# Shaping a minibinder against a bacterial dTTP/UTP pyrophosphatase

The target was a bacterial dTTP/UTP pyrophosphatase, an enzyme that hydrolyzes nucleoside triphosphates. Its site for the binder consisted mainly of a helix and nearby loops, with many acidic side chains around a small nonpolar patch.

Target sequence: MDLVLASASPRRREILQTAGIAFQVRPADVDESVEASETPEQYVERLAETKARAVWRAGEVTLGADTTVVVDGRILAKPEDAEEATAMLEMLSGRTHEVLTGYCLYDGSTARTGVERTLVRFLPLSAAEIAAYVASGEPFDKAGGYGVQGLASKFIDRIEGCYFNVVGLPAARIYGLLAEVGRDDGR

Starting 92-residue binder: QRETSPAEERQAFVFVKQSLRPRRGSSRANREAVFWEAIRELRRVLSPAEFRRIEAARAAFGGFEELHAFFERMARGGFRAALDELRALLGR

Predicted complex (target, then binder):
């Protein structure tokens, strides 16, 4: 199987690498606009499929993914500045929120898609803790303004579901899909 | 005039600001619909009377483009300044 990860994410590369899954990287460059009335689940699933299809070449199997943070039914994108990052962390403070990853495995004829949901619980955060974390710069390339693997790890006291899903790719779910493609293809 | 907390202001304007981000390939109709979905977050920082004026102005303000341009300019300042200028525009 010639697996291609349709993502530039170092975190997704690391997940596959650590799991011993062989792959190549070919980042997708797609329109990531939300569509009106689209649920967060619909959004991440659609983007995952769009990315997988966009980079597919004959003889390959492509993996697309898109990860977002959801609070009160609303998507939190990557913050563009300190004010946005602060607002996102204030919304997450002392609450349980959702992390959704849409995924798609595309073989040229069949798109196997889905959404993985994980619950993440933040401790109550002081204004000083939020300010220090925002000043670190860590929020600005991550949906919801935080990453679970870094400095925000000390703010998170419970994860219900797949940890790797919070990082960016639900490794066990992806592994199961790869096994399905291998059986169907005689691999 | 109603005073709001910094947190309320940040929360309301983060969703409006997200709705304004340029996107390749997104139709104008879709961008406008997403914008108006986000505008409901302003209920956190506007009185019911002020919010009704926003909705009335939607039809009279030349539609989406004038409000979009206003919020794009305002989003580059602090959210407190944006709120103050928005309230001045609404004539409260």
């Amino acid at each position: 199987m010639d697996l291609v990860l349709a993502s530039a994410s170092p975190r997704r590369r690391e997940i596959l690498q650590t799991a011993g899954i062989a792959f190549q990287v070919r980042p997708a460059d797609v329109d990531e606009s939300v569509e009106a009335s689209e649920t967060p689940e619909q959004y991440v699933e659609r983007l995952a499929e769009t990315k997988a299809r966009a980079v597919w070449r004959a003889g390959e199997v492509t993996l697309g993914a898109d990860t977002t943070v959801v609070v009160d039914g609303r998507i939190l994108a990557k913050p563009e500045d300190a004010e946005e990052a602060t607002a996102m962390l204030e919304m997450l403070s002392g609450r349980t929120h959702e992390v959704l990853t849409g995924y798609c495995l595309y073989d040229g004829s069949t798109a196997r898609t889905g959404v993985e949901r994980t619950l993440v619980r933040f401790l109550p955060l002081s204004a000083a803790e939020i300010a220090a974390y925002v000043a670190s710069g860590e929020p600005f390339d991550k949906a919801g303004g935080y990453g679970v693997q870094g400095l925000a790890s000390k703010f998170i006291d419970r994860i219900e579901g797949c940890y790797f899903n919070v990082v960016g790719l639900p490794a066990a779910r992806i592994y199961g899909l790869l096994a399905e493609v291998g059986r169907d293809d005689g691999r | 005039q109603r005073e709001t907390s910094p947190a309320e202001e940040r929360q309301a304007f983060v969703f409006v600001k997200q709705s304004l981000r340029p996107r390749r390939g997104s139709s104008r109709a879709n961008r406008e619909a997403v914008f108006w979905e986000a505008i409901r977050e302003l209920r956190r920082v506007l009185s019911p009377a002020e919010f009704r004026r926003i909705e009335a102005a939607r039809a009279a303000f030349g539609g989406f483009e004038e409000l979009h341009a206003f919020f794009e300019r305002m989003a580059r300042g602090g959210f407190r300044a944006a709120l103050d200028e928005l309230r001045a525009l609404l004539g409260r």

All structures and outcomes described here were computed, and none was measured.

Initially, the binder's first helix laid Val14 and Phe15 on the nonpolar patch, while binder Arg10, Lys17 and Arg21 paired with acidic target residues. Each mutant was made from and compared with the best design so far, called the parent.

## 1. V14L/R23S

V14L/R23S was predicted to bind more tightly and became the parent. In helix 1, Leu14 kept valine's contacts with target Glu84 and Ala87 and also reached Met88, so the longer side chain may have filled the patch better. In the following loop, Ser23 only grazed target Ser33, where arginine had packed. Neither swap was tested alone.

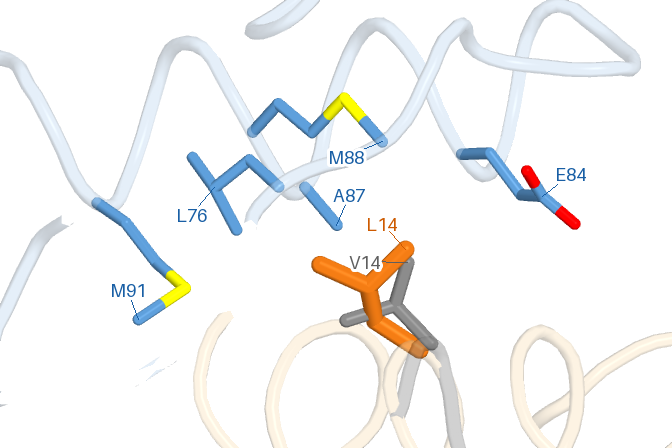
The V14L swap, old side chain gray and new one orange, with target residues including Glu84, Ala87 and Met88 in blue. The close-ups each come from a single predicted structure, whose polar contacts are dashed; the text follows the consensus of the predictions, so the two can differ.

## 2. R24V/R44L

R24V/R44L left predicted binding about the same, and the parent stayed. In the binder's loop, Val24 gave up arginine's salt bridge to target Asp29 and hydrogen bond to the Val30 backbone, suggesting that these were dispensable. Position 44, in helix 2, had no lasting target contact before or after.

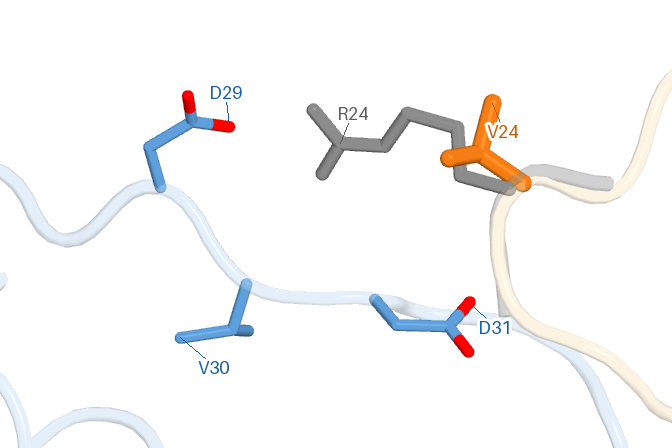
R24V beside target Asp29, Val30 and Asp31.

## 3. Q18F/S26L

The calculation disfavored Q18F/S26L. In helix 1, Gln18 had hydrogen-bonded to the backbone of target Ile75 and Ala77. Phenylalanine, which cannot make those bonds, instead lay against target Leu76, Ala77 and Met88, while Leu26 in the binder's loop met target Ser33 and Glu35. The added packing apparently did not repay the lost polar contacts.

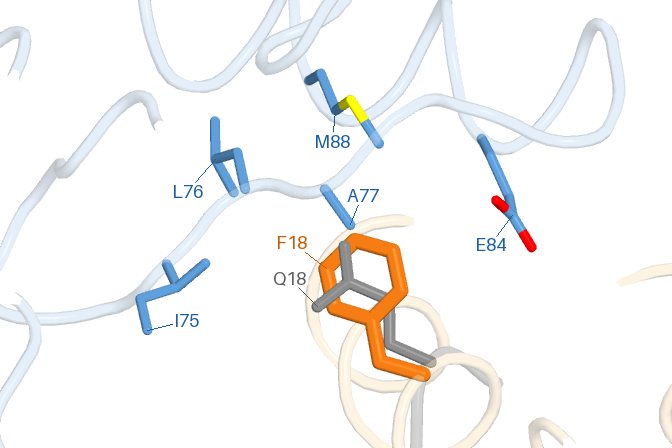
Q18F among target Ile75, Leu76, Ala77 and Met88.

## 4. R10L/R21K

R10L/R21K was predicted to destabilize the complex. In helix 1, Leu10 still touched target Ala87 but lost arginine's contact with Thr86 and salt bridge to Glu90. In the binder's loop, Lys21 preserved the bond to the target's Lys78 backbone and the bridge to Glu84, but not the bridge to Glu80. Reduced charge pairing at either position could explain the result.

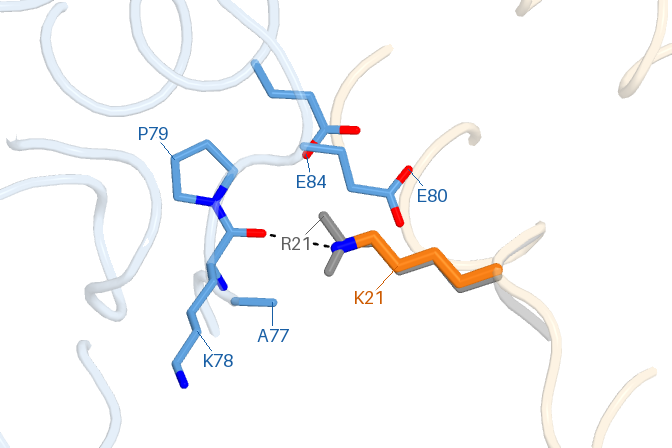
R21K with target Lys78, Glu80 and Glu84.

## 5. Q11R/F79Y

Q11R/F79Y was computed to be favorable, and both swaps were carried forward. Arg11, in helix 1, kept glutamine's contact with target Met91 and added a salt bridge to Asp72, which plausibly outweighed repulsion from the target's nearby Arg95. Tyr79, in helix 5, engaged target Glu83 just as phenylalanine had, though a contribution from it could not be excluded.

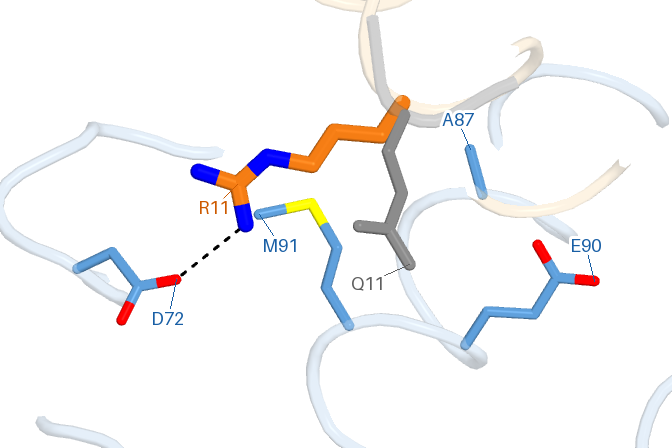
Q11R near target Asp72, Glu90 and Met91.

## 6. A7R/A33R

The A7R/A33R mutant was predicted to bind more weakly. Arg7 in helix 1 rested against target Glu90, and Arg33 in helix 2 against target Ala36, residues the alanines had scarcely reached. These added contacts did not explain the decline.

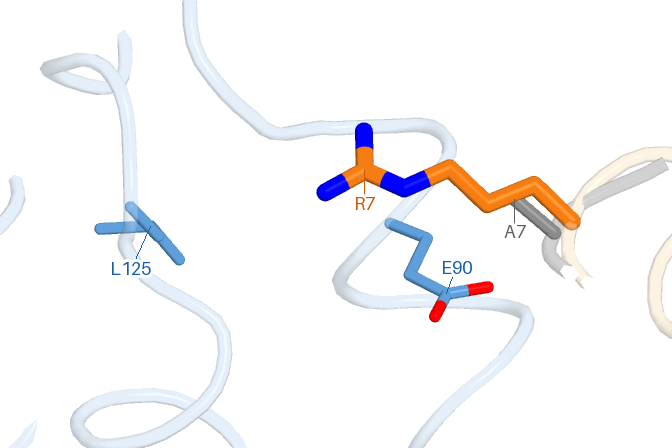
A7R with target Glu90 and Leu125.

## 7. A7R/E37R

A7R/E37R was computed to be roughly neutral and was not kept. Binder Arg7 again met target Glu90. In helix 2, Glu37 had lacked a stable contact, whereas Arg37 hydrogen-bonded to the target's Ala36 backbone. It also approached the positive charge of target Arg74, so gain and penalty may have canceled.

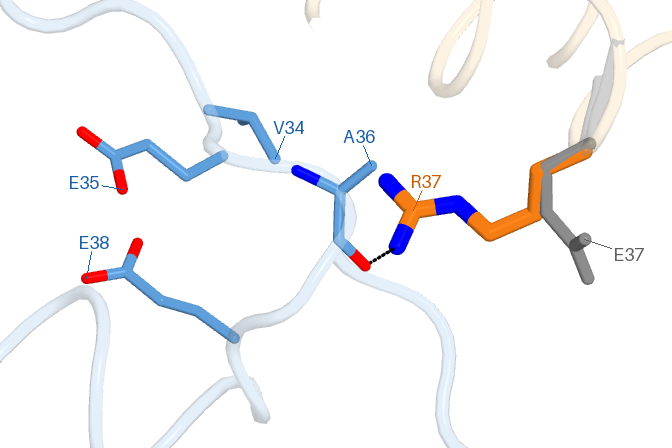
E37R alongside target Glu35, Ala36 and Glu38.

## 8. A7R/S23R

A7R/S23R was disfavored by the calculation. Binder Arg7 now formed a salt bridge with target Glu90, but Arg23 replaced serine's hydrogen bond to target Ser33 with simple packing. Neighboring binder residues also lost hydrogen bonds to target Val30 and Asp31, hinting that this loop sat better with a small residue at 23.

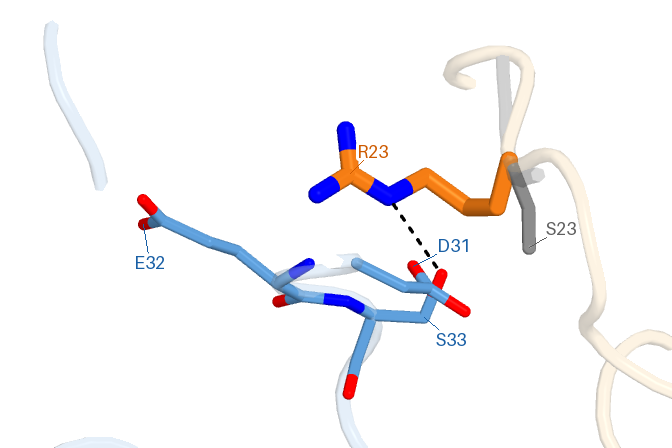
S23R next to target Asp31, Glu32 and Ser33.

## 9. R10D/E41H

R10D/E41H was predicted to destabilize the complex severely. Binder Asp10 put a negative charge beside target Glu90, turning attraction into likely repulsion. In helix 2, His41 made a hydrogen bond to target Arg74 where glutamate had made a salt bridge. Both swaps eroded charge complementarity, and either could have dominated.

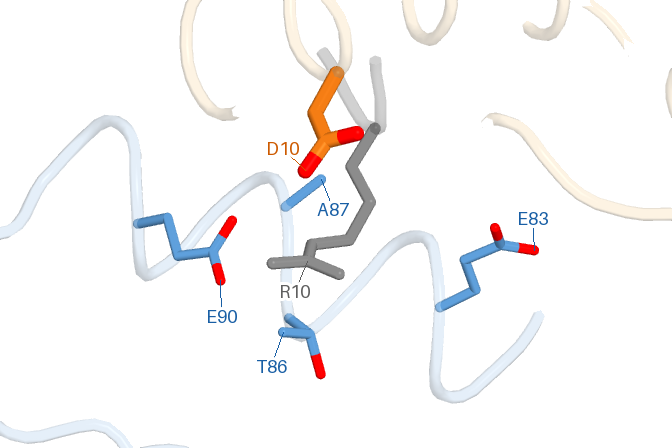
R10D with target Thr86, Ala87 and Glu90.

## 10. Q18K/S26N

Q18K/S26N was computed to be strongly unfavorable. Binder Lys18 abandoned the backbone of target Ile75 and Ala77 for a salt bridge to Glu84 and a bond to the Lys78 backbone. Binder Arg21 lost its own bond there, suggesting competition. Loop residue Asn26 gained a hydrogen bond to target Ser33, apparently too little to compensate.

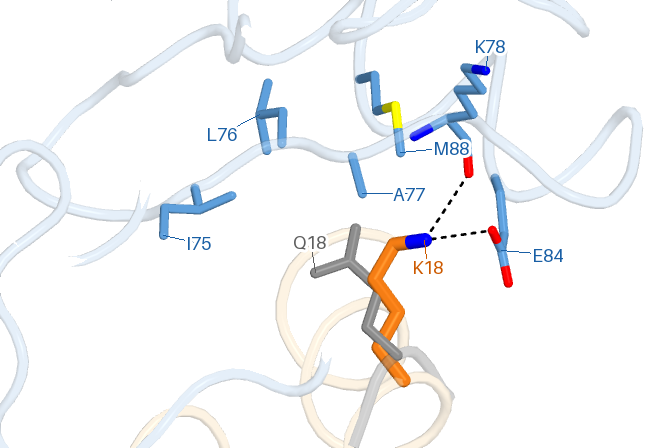
Q18K among target Ile75, Ala77, Lys78 and Glu84.

## 11. R10L/F15Y

Far weaker binding was predicted for R10L/F15Y. Binder Leu10 again forfeited the contacts with target Thr86 and Glu90. In helix 1, Tyr15 stayed against target Arg74 and Met91 but lost phenylalanine's contact with Leu76. Its hydroxyl may have suited that nonpolar spot poorly, although its effect was not isolated.

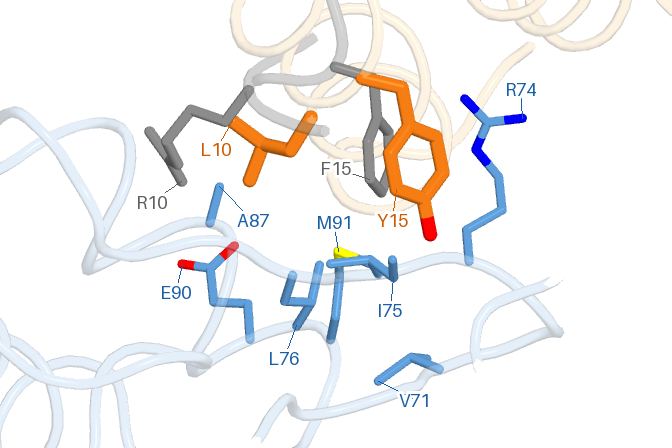
F15Y and R10L with target Arg74, Leu76, Ala87, Glu90 and Met91.

## 12. R21Y/E41D

The calculation heavily disfavored R21Y/E41D. Binder Tyr21 hydrogen-bonded to target Glu84 but lacked arginine's salt bridges to Glu80 and Glu84 and its bond to the Lys78 backbone. The shorter binder Asp41 still paired with target Arg74, though without glutamate's packing. The missing charge at 21 seemed the likelier cause.

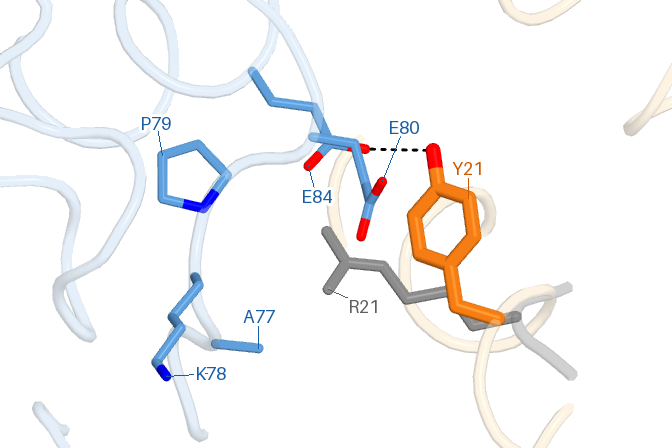
R21Y near target Lys78, Glu80 and Glu84.

## 13. V34I/M74N

V34I/M74N was predicted to stabilize the complex and became the parent. In helix 2, Ile34 kept valine's contact with target Ala36 and extended to the target's own Val34. Binder position 74, in helix 4, made no persistent target contact either way. The extra packing was therefore a plausible but unproven cause. Binder Arg24 lost its links to target Asp29 and Val30, which again looked dispensable.

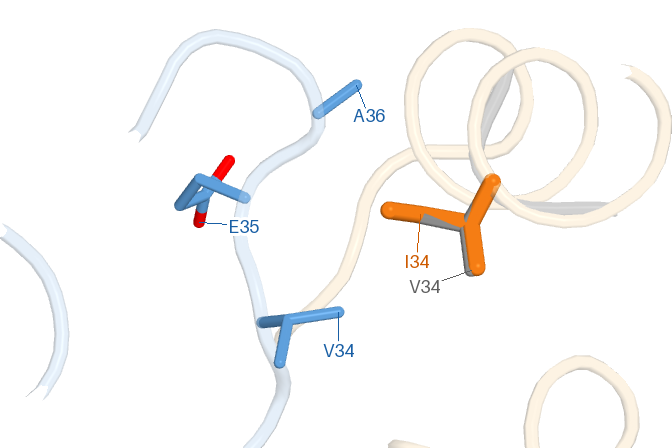
The binder's V34I swap beside target Val34, Glu35 and Ala36.

## 14. R21N/N30M

R21N/N30M was predicted to bind much more weakly. Short, neutral Asn21 in the binder's loop lost all of arginine's contacts with target Lys78, Glu80 and Glu84. In helix 2, Asn30 had hydrogen-bonded to the backbone of target Val34 and Ala36, whereas methionine merely leaned on Ala36. Either loss may have been costly.

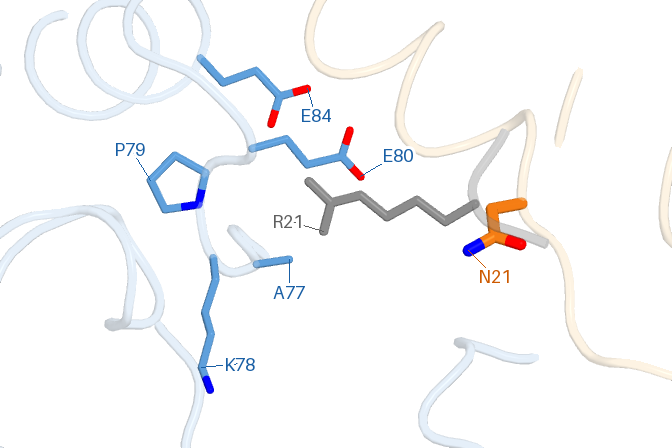
R21N with target Lys78, Pro79, Glu80 and Glu84.

## 15. R10V/E37Q

R10V/E37Q was computed to be highly unfavorable. Binder Val10 touched target Ala87 but, like the other replacements there, lost Thr86 and the bridge to Glu90. Binder Gln37 contacted target Ala36 in place of the salt bridge that glutamate made to Arg74 in this parent. Lost charge pairing again offered a likely explanation.

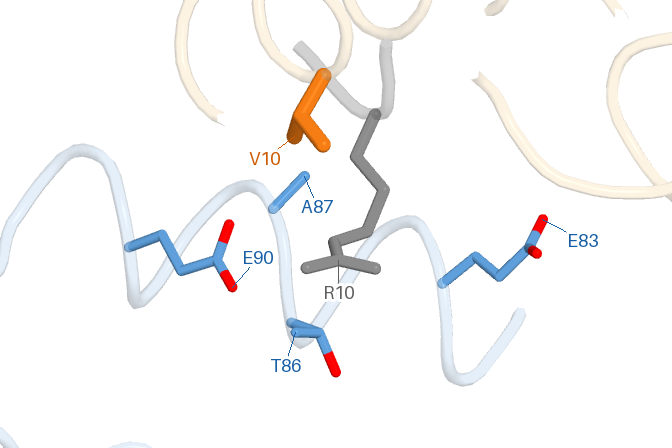
R10V beside target Thr86, Ala87 and Glu90.

## The final design and what the target wanted

The best design came from mutant 13 and carried Q11R/V14L/R23S/V34I/M74N/F79Y. It was predicted to bind far more tightly than the starting binder, with a confidently modelled interface.

Final sequence: QRETSPAEERRAFLFVKQSLRPSRGSSRANREAIFWEAIRELRRVLSPAEFRRIEAARAAFGGFEELHAFFERNARGGYRAALDELRALLGR

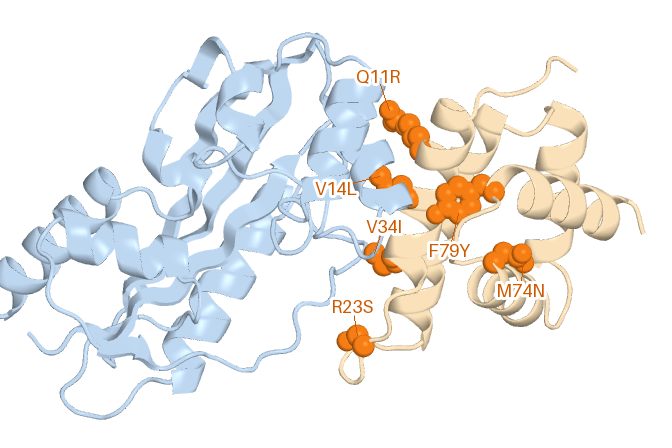
The final complex, with the target pale blue, the binder pale orange and side chains that differ from the start as orange spheres.

The predictions favored a nonpolar center, with binder Leu14 and Phe15 covering target Leu76, Ala87, Met88 and Met91. Around it they favored long side chains of complementary charge: binder Arg10 for target Glu90, Arg11 for Asp72, Arg21 for Glu80 and Glu84, and Glu41 for Arg74. Along the target's loops, the preferred binders used the amides of Gln18 and Asn30 to hold exposed backbone, with a small polar Ser23 and a nonpolar Ile34.

Because swaps came in pairs, these individual roles remained inferences. Still, the calculations argued against replacing binder Arg10, Gln18 or Arg21, and against trading backbone hydrogen bonds for bulk. They also gave no general reward for positive charge on this acidic site, since mutants adding arginine at binder positions 7, 23, 33 or 37 were at best neutral.